The starting design is a nanobody modelled against phosphoenolpyruvate--glycerone phosphotransferase, sitting on a patch of helices and neighboring loops.

Target sequence: MDTGDSTVGIVLVSHSRKLAEGLRDLVAQLGSAGGRVFCAGGTDDDGIGTSYDRVSEAVAAADAGAGVVVLPDIGSAVLTARMVLEDLDRADALVVDAPFVEGAVAAAVTAATGGALSAVAEAAREARGQPKFPS

Starting nanobody: QVQLVESGGGLVRPGGSLRLSCAASGSTSNIGIYGWYRQAPGKQRELVARITSGDRTYYADSVKGRFTISRDNAKNAVYLQMNSLKPEDTAVYYCNALDTSIIGFEYWGQGTQVTVSS

The two are predicted to dock like this:
């Protein structure tokens, strides 16, 4: 049972360990917004690519009972993340089609304010519509 | 490009065993995940087993303890040992592979029929 003490976990999936960790560090500068952000970047031997095992482990670590939002960067990160979540087959773990950086910020802020899984996922998704240059 | 070719399917009695093979050829150096799926008539394709580049394995509950996935990197081959076969294991079995490089791609074989009948 979710008691409201748990926060939606966020997993950043990237071909680059450094990119995923850098984005986590960026989000951490937003105070409590960085609390439940986890990384799965690179291959098992720290090369460029993705690792099913790292993604699976990060999802497990991110799960505190309120669900998990998974944000991949591009290419096989999307495919690997989807494959991991299909195998897990849980309604409370979602791969979200969102901009990697802007989506991570939006998801983390929403999770930190106590947003439920659907609200965190939607916030990440909606980041796509926020231009850098207001017209 | 990656080509996957399955072999080893056939007709077997309940309680019997089969070993499926999947030969991978082409640009296989970036394949990070291999798997076996199956599709019975009138049903959706379902995962049977998966093996990662770290040699971790995952199995569907329905086959756990009876089936074993393995691979031989020198031969670019993936195997599914199927023991204690049941009629409900009857399906077309497909080899699957994921290229885990930046662009990525999912490859499928054409399938091999397994029939378990009394």
């Amino acid at each position: 049972m979710d008691t409201g003490d748990s926060t939606v976990g966020i997993v950043l999936v990237s071909h680059s360990r450094k990119l995923a960790e850098g984005l986590r560090d960026l989000v951490a500068q937003l105070g409590s917004a960085g609390g439940r952000v986890f990384c799965a970047g690179g291959t098992d031997d720290d090369g460029i690519g993705t690792s099913y095992d790292r993604v699976s482990e990060a999802v497990a670590a991110a799960d505190a009972g309120a669900g998990v939002v998974v944000l991949p960067d591009i290419g096989s990160a999307v495919l690997t993340a989807r494959m991991v979540l299909e195998d897990l087959d849980r309604a409370d773990a979602l791969v979200v089609d969102a901009p990697f950086v802007e989506g991570a910020v939006a998801a983390a802020v929403t999770a930190a304010t106590g947003g439920a899984l659907s609200a965190v996922a939607e916030a990440a998704r909606e980041a796509r519509g926020q231009p850098k240059f207001p017209s | 490009q990656v080509q996957l070719v399955e072999s080893g399917g056939g007709l077997v009695r309940p309680g019997g065993s089969l070993r499926l093979s999947c030969a991978a050829s082409g640009s296989t150096s970036n394949i990070g995940i291999y798997g076996w799926y199956r599709q019975a008539p009138g049903k959706q394709r379902e995962l049977v087993a998966r093996i990662t580049s770290g040699d971790r394995t995952y199995y569907a509950d329905s086959v756990k303890g009876r089936f074993t996935i393995s691979r031989d990197n020198a031969k670019n081959a993936v195997y599914l040992q199927m023991n204690s076969l049941k009629p409900e294991d009857t399906a077309v079995y497909y080899c699957n592979a994921l290229d885990t490089s930046i662009i990525g791609f999912e490859y499928w074989g054409q399938g091999t029929q397994v029939t378990v009948s009394s």

Residues are numbered sequentially along each chain, without an antibody scheme. The binder's CDR1 meets target Tyr52 and Met83, while CDR2 makes polar contacts with target Asp44, Asp53, Glu57 and Asp87. CDR3 lies along target Leu79, Thr80 and Met83 and reaches toward His15, Thr50 and Ser76. All structures and changes in binding here come from computation, with nothing measured. Each step mutates the template, the best design so far.

Step 1. What does p.Tyr58Leu in CDR2 do?

Prediction: The modelled interface improves, and this design becomes the template. Binder Tyr58 rests against target Tyr52 and hydrogen-bonds to Asp53, whereas leucine gives up both contacts and leans on target Asp87. The contacts alone do not explain the gain, but tyrosine's hydrogen bond appears dispensable.

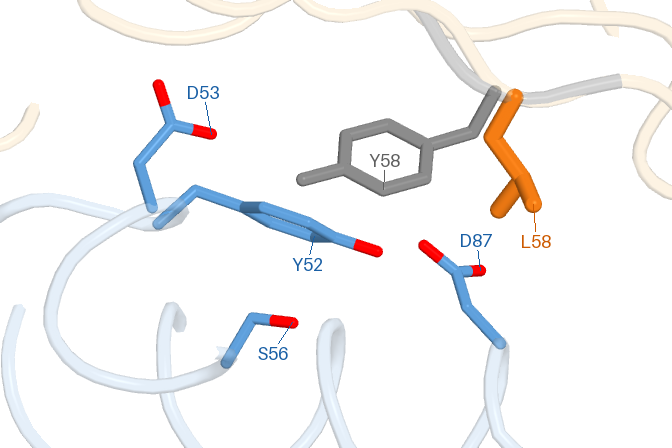
Close-up of p.Tyr58Leu near target Tyr52, Asp53 and Asp87, with the old side chain gray, the new one orange and target residues blue. Here and below, any dashes link polar atoms that lie close in one sampled model; the text goes by what most predictions agree on, which may be fewer bonds.

Step 2. How does p.Thr52Phe in CDR2 fare together with p.Phe105Arg in CDR3?

Prediction: The pair is computed to be unfavorable and is dropped. Phenylalanine still meets target Tyr52 but lacks threonine's hydroxyl for bonding to target Asp53. Position 105 only grazes target Leu79 either way. Binder Arg50 gains a salt bridge to target Glu86, but several CDR2 contacts go, including binder Ser53's bond to target Asp44. The ring may crowd this loop, though neither mutation is tested alone.

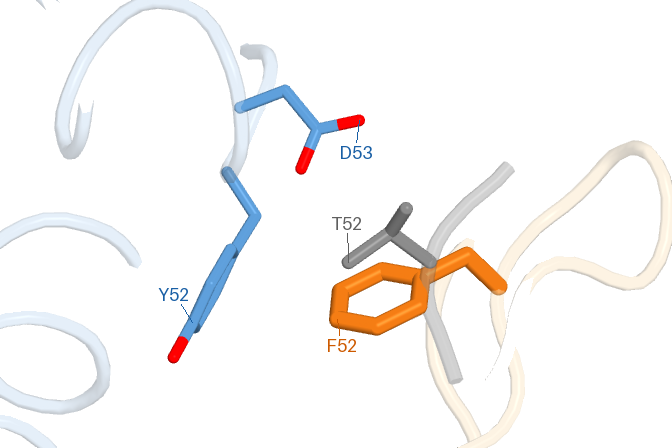
The p.Thr52Phe site beside target Tyr52 and Asp53.

Step 3. What follows from p.Gly104Val in CDR3?

Prediction: The design is far less likely to bind, by the model, and the template stays. Glycine lies at the edge of target Ser76 and Leu79; with valine, the nanobody cannot be placed reliably. The loop may need glycine's small size or backbone freedom.

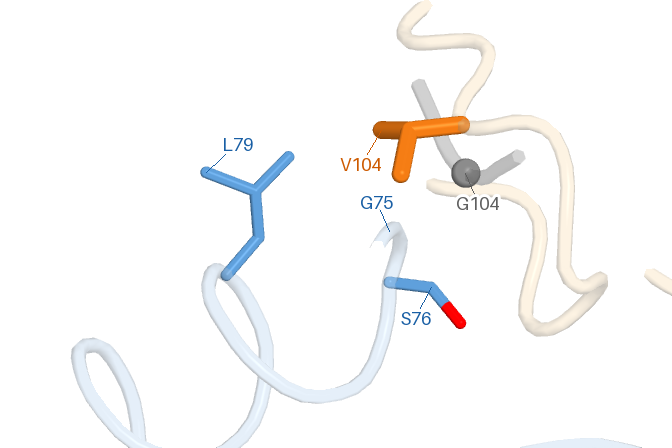
Target Gly75, Ser76 and Leu79 around p.Gly104Val.

Step 4. What about p.Asp99Tyr, also in CDR3?

Prediction: This mutation is predicted to impair binding severely and is discarded. Aspartate only brushes target Ser76, yet tyrosine leaves the complex without a dependable arrangement. Direct contacts do not account for this; Asp99 may help shape the loop.

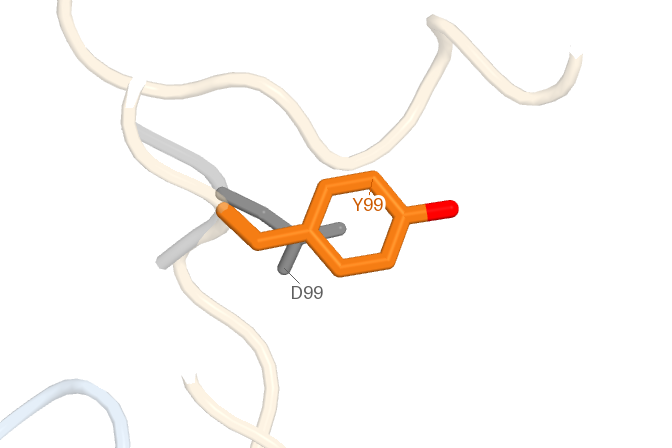
The p.Asp99Tyr site, with no target residue close enough to be drawn.

Step 5. What happens when p.Ile33Met in CDR1 accompanies p.Thr52Val in CDR2?

Prediction: The modelled interface deteriorates, so neither is kept. Methionine retains target Tyr52 but trades Met83 for Thr80. Valine, shaped like threonine but without its hydroxyl, loses target Asp53. New contacts from binder Leu58 to target Tyr52 and binder Glu106 to target Met83 do not compensate. Both replacements of binder Thr52 lose its hydrogen bond, suggesting that it matters, though each comes with a second mutation.

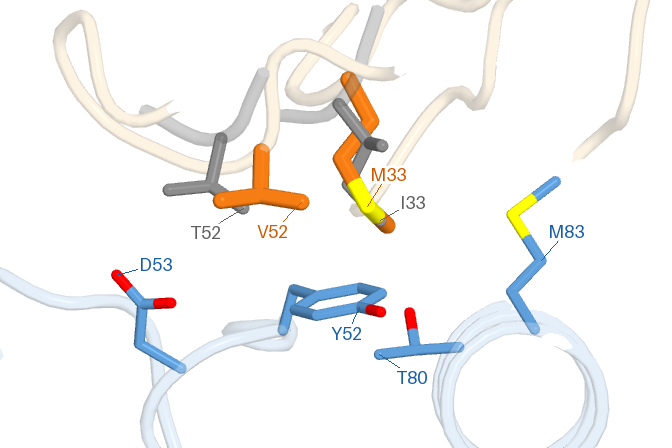
Mutations p.Ile33Met and p.Thr52Val with target Tyr52, Asp53, Thr80 and Met83.

Step 6. How does CDR3 respond to p.Ile103Arg with p.Gly104Glu?

Prediction: Together they are predicted to weaken binding, and the template stands. Arginine, like isoleucine, makes little contact. Glutamate presses against target Gly75, Ser76 and Leu79, but binder Leu98 loses target Thr80, and backbone bonds from binder Thr100 to target Ser76 and binder Ile102 to target His15 disappear. As in step 3, a side chain at 104 may displace the loop, although arginine could contribute.

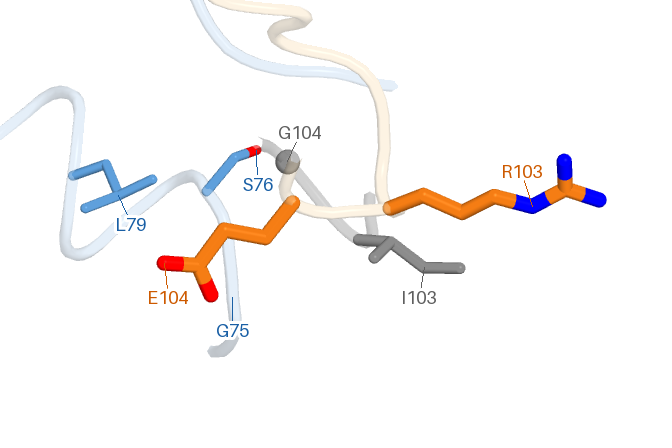
Mutations p.Ile103Arg and p.Gly104Glu near target Gly75, Ser76 and Leu79.

Step 7. What is the effect of p.Ile102Pro in CDR3?

Prediction: It is computed to be favorable and enters the template. Proline keeps isoleucine's packing against target His15 and Ile48 and its backbone bond to Ser76, while giving up Ile74 and the hydrogen bond to His15. Binder Thr100 replaces Ser101 as a backbone partner of target His15. The loop may settle differently, but these contacts offer no clear cause for the gain.

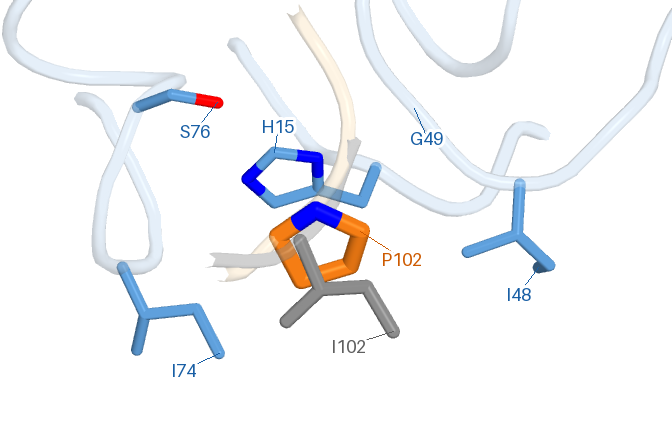
Target His15, Ile48, Ile74 and Ser76 around p.Ile102Pro.

Step 8. What comes of p.Ile33Val in CDR1 plus p.Gly54Arg in CDR2?

Prediction: The design is more likely to bind, by the model, and both mutations carry forward. Valine preserves the contacts with target Tyr52 and Met83. Glycine offers a backbone bond to target Asp44, whereas arginine forms salt bridges with Asp44 and Glu57 and lies against Asp53, despite the like charge of the target's own Arg54 nearby. Binder Arg50 adds packing against target Asp87, while binder Thr100 releases target His15. Matching the acidic patch is a plausible benefit, but the two mutations cannot be credited separately.

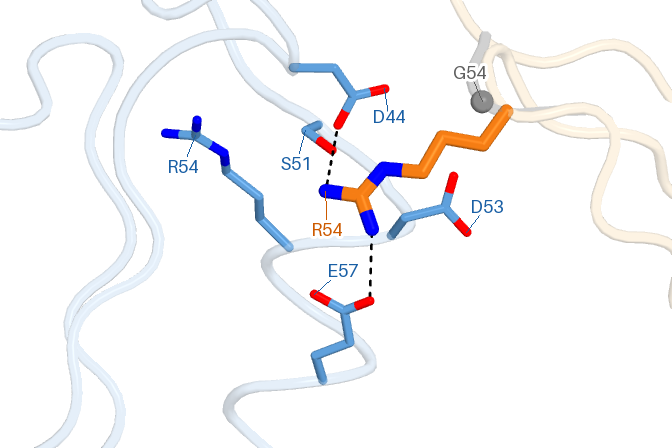
The p.Gly54Arg site among target Asp44, Asp53, Arg54 and Glu57.

Step 9. How does p.Val33Asn in CDR1 compare?

Prediction: It is predicted to impair binding, so valine stays. Asparagine scarcely reaches target Tyr52 and Met83, and the hydrogen bonds from binder Thr100 to target Thr50's backbone and binder Pro102 to target Ser76 are lost. A polar amide probably suits this aromatic and methionine surface poorly.

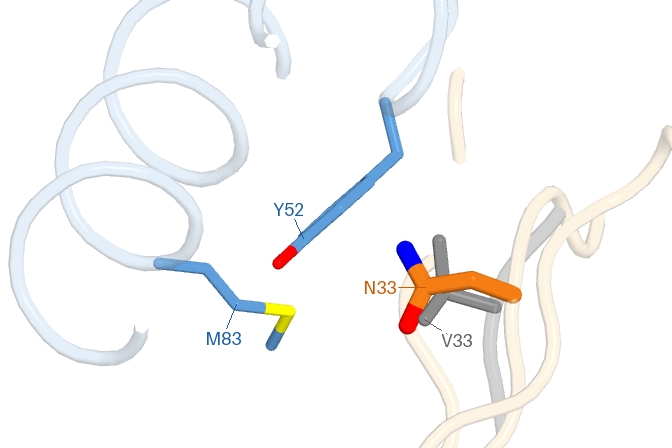
Mutation p.Val33Asn facing target Tyr52 and Met83.

Step 10. What results from p.Ser53Thr in CDR2 with p.Leu98Val in CDR3?

Prediction: The modelled interface deteriorates sharply, and the pair is set aside. Threonine keeps serine's hydrogen bond to target Asp44. The shorter valine holds target Leu79 and Met83 but misses Thr80. Further along CDR3, binder Thr100 loses its bond to target Thr50's backbone, and Ser101 replaces Pro102 in pairing with target Ser76's backbone. Shortening residue 98 seems the likelier cause, though it is not isolated.

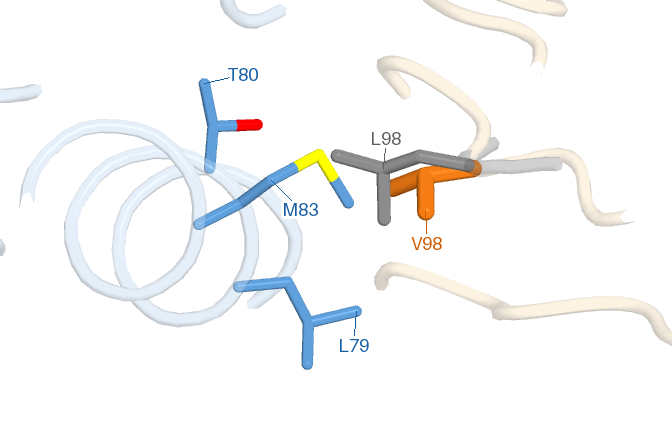
The p.Leu98Val site against target Leu79, Thr80 and Met83.

Step 11. What does p.Pro102Leu do in CDR3?

Prediction: The modelled interface is about as good as before, and proline remains. Leucine keeps target His15 and Ser76, exchanges Ile48 for Ile74 and restores a backbone bond to His15. Since leucine matches proline, ring rigidity alone is unlikely to explain step 7.

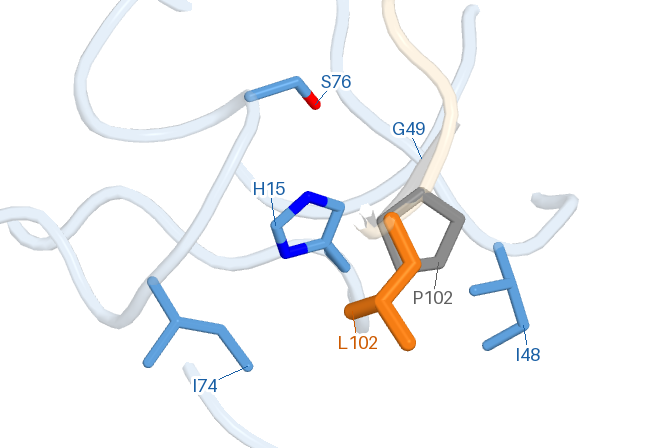
Mutation p.Pro102Leu among target His15, Ile48, Ile74 and Ser76.

Step 12. How do p.Ser101Thr and p.Ile103Asp in CDR3 fare together?

Prediction: They are computed to be roughly neutral and are not adopted. Threonine keeps the backbone bond to target Ser76 and adds one to His15, while aspartate loses isoleucine's faint contacts. Binder Thr100's bond to target Thr50's backbone and binder Pro102's bond to target Ser76 also go, so losing these need not be costly.

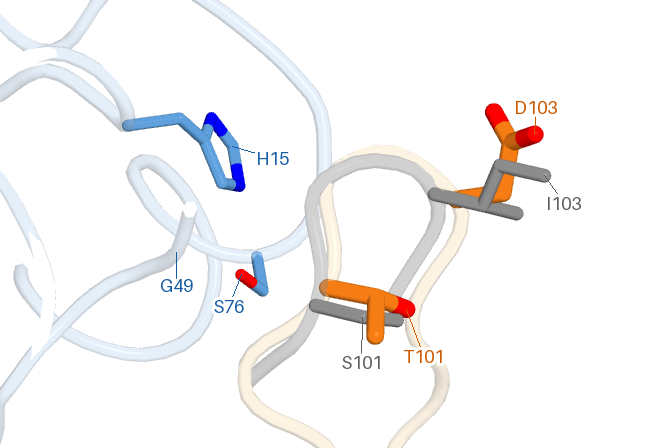
Mutations p.Ser101Thr and p.Ile103Asp with target His15, Gly49 and Ser76.

Step 13. What follows from p.Arg56Lys in CDR2?

Prediction: Predicted binding hardly changes, and arginine is retained. Arginine bridges target Asp53 and Glu57, while lysine reaches only Glu57. A positive charge with one acidic partner appears sufficient.

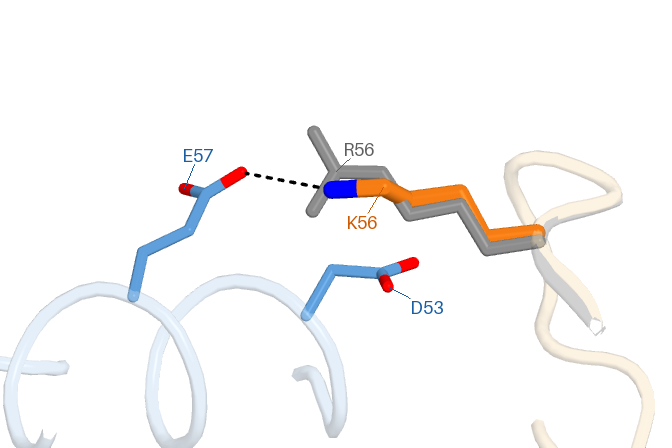
The p.Arg56Lys site beside target Asp53 and Glu57.

Step 14. What about p.Leu98Arg in CDR3?

Prediction: It is predicted to weaken binding greatly, so leucine stays. Arginine touches target Leu79 and Met83 and hydrogen-bonds to Leu79's backbone, but loses Thr80, as valine does. Binder Pro102 also slips off target Ile48. This largely nonpolar helix face seems to favor leucine's shape, and a charge there may add to the cost.

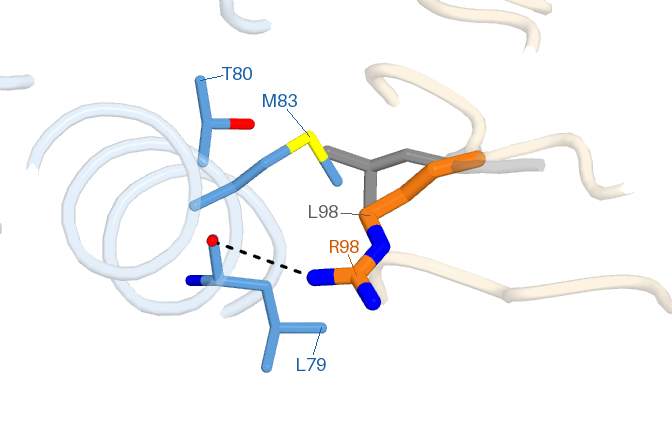
Mutation p.Leu98Arg against target Leu79, Thr80 and Met83.

Step 15. What is the effect of p.Glu106Asn in CDR3?

Prediction: The design is about as likely to bind, by the model, and the template is unchanged. Glutamate skims target Met83, and asparagine skims Leu79 and Met83. The charge at this peripheral position seems to matter little.

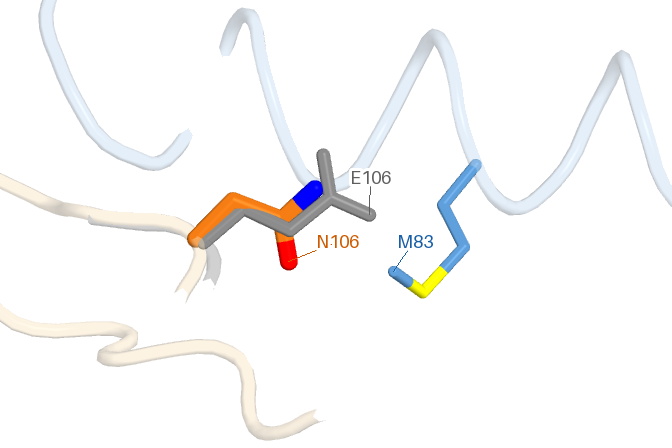
The p.Glu106Asn site near target Met83.

Step 16. How does CDR2 take p.Ser53Pro?

Prediction: The mutation is computed to be unfavorable and is left out. Proline cannot supply serine's hydrogen bond to target Asp44 and only brushes Asp44 and Asp53. Binder Val33 also loses target Tyr52. The missing hydroxyl or a constrained backbone could be responsible.

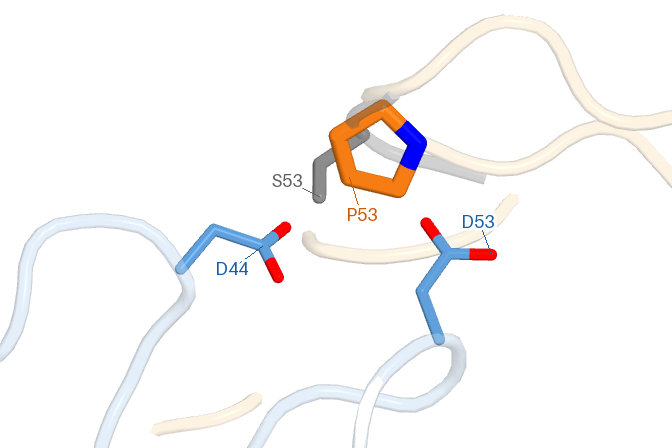
Mutation p.Ser53Pro beside target Asp44 and Asp53.

The best design is the template from step 8, carrying p.Ile33Val, p.Gly54Arg, p.Tyr58Leu and p.Ile102Pro. Its interface is modelled with confidence, and it is predicted to bind far better than the start.

Final nanobody: QVQLVESGGGLVRPGGSLRLSCAASGSTSNIGVYGWYRQAPGKQRELVARITSRDRTLYADSVKGRFTISRDNAKNAVYLQMNSLKPEDTAVYYCNALDTSPIGFEYWGQGTQVTVSS

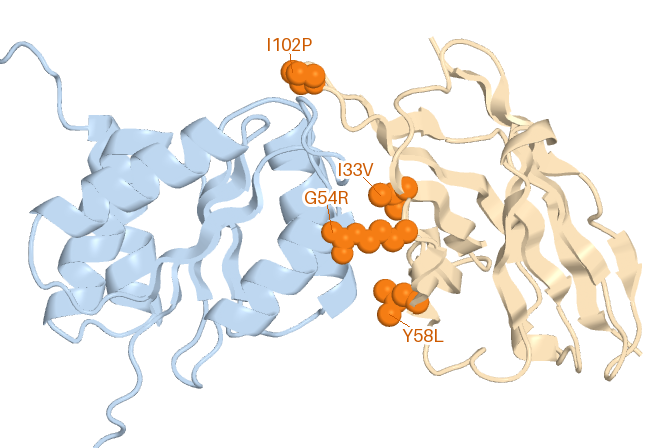
The whole final complex, with the target pale blue, the binder pale orange and side chains that differ from the start as orange spheres.

For this target, the predictions favor nonpolar cover for the helices: binder Val33 against target Tyr52 and Met83, and binder Leu98 across target Leu79, Thr80 and Met83. Toward the acidic residues Asp44, Asp53, Glu57 and Asp87, they favor small hydroxyl side chains at binder 52 and 53, arginine at 50 and 54, and arginine or lysine at 56, although 50 is never varied and 54 changes only alongside 33. Leucine is preferred to tyrosine at binder 58. Binder residues 100 to 102 supply backbone bonds to target Thr50 and Ser76, with proline or leucine at 102 against target His15.

The predictions argue against asparagine at binder 33, proline at 53, and arginine or probably a shorter side chain at 98. They also favor keeping binder Asp99 and Gly104, where larger replacements fare poorly even though the original residues hardly contact the target.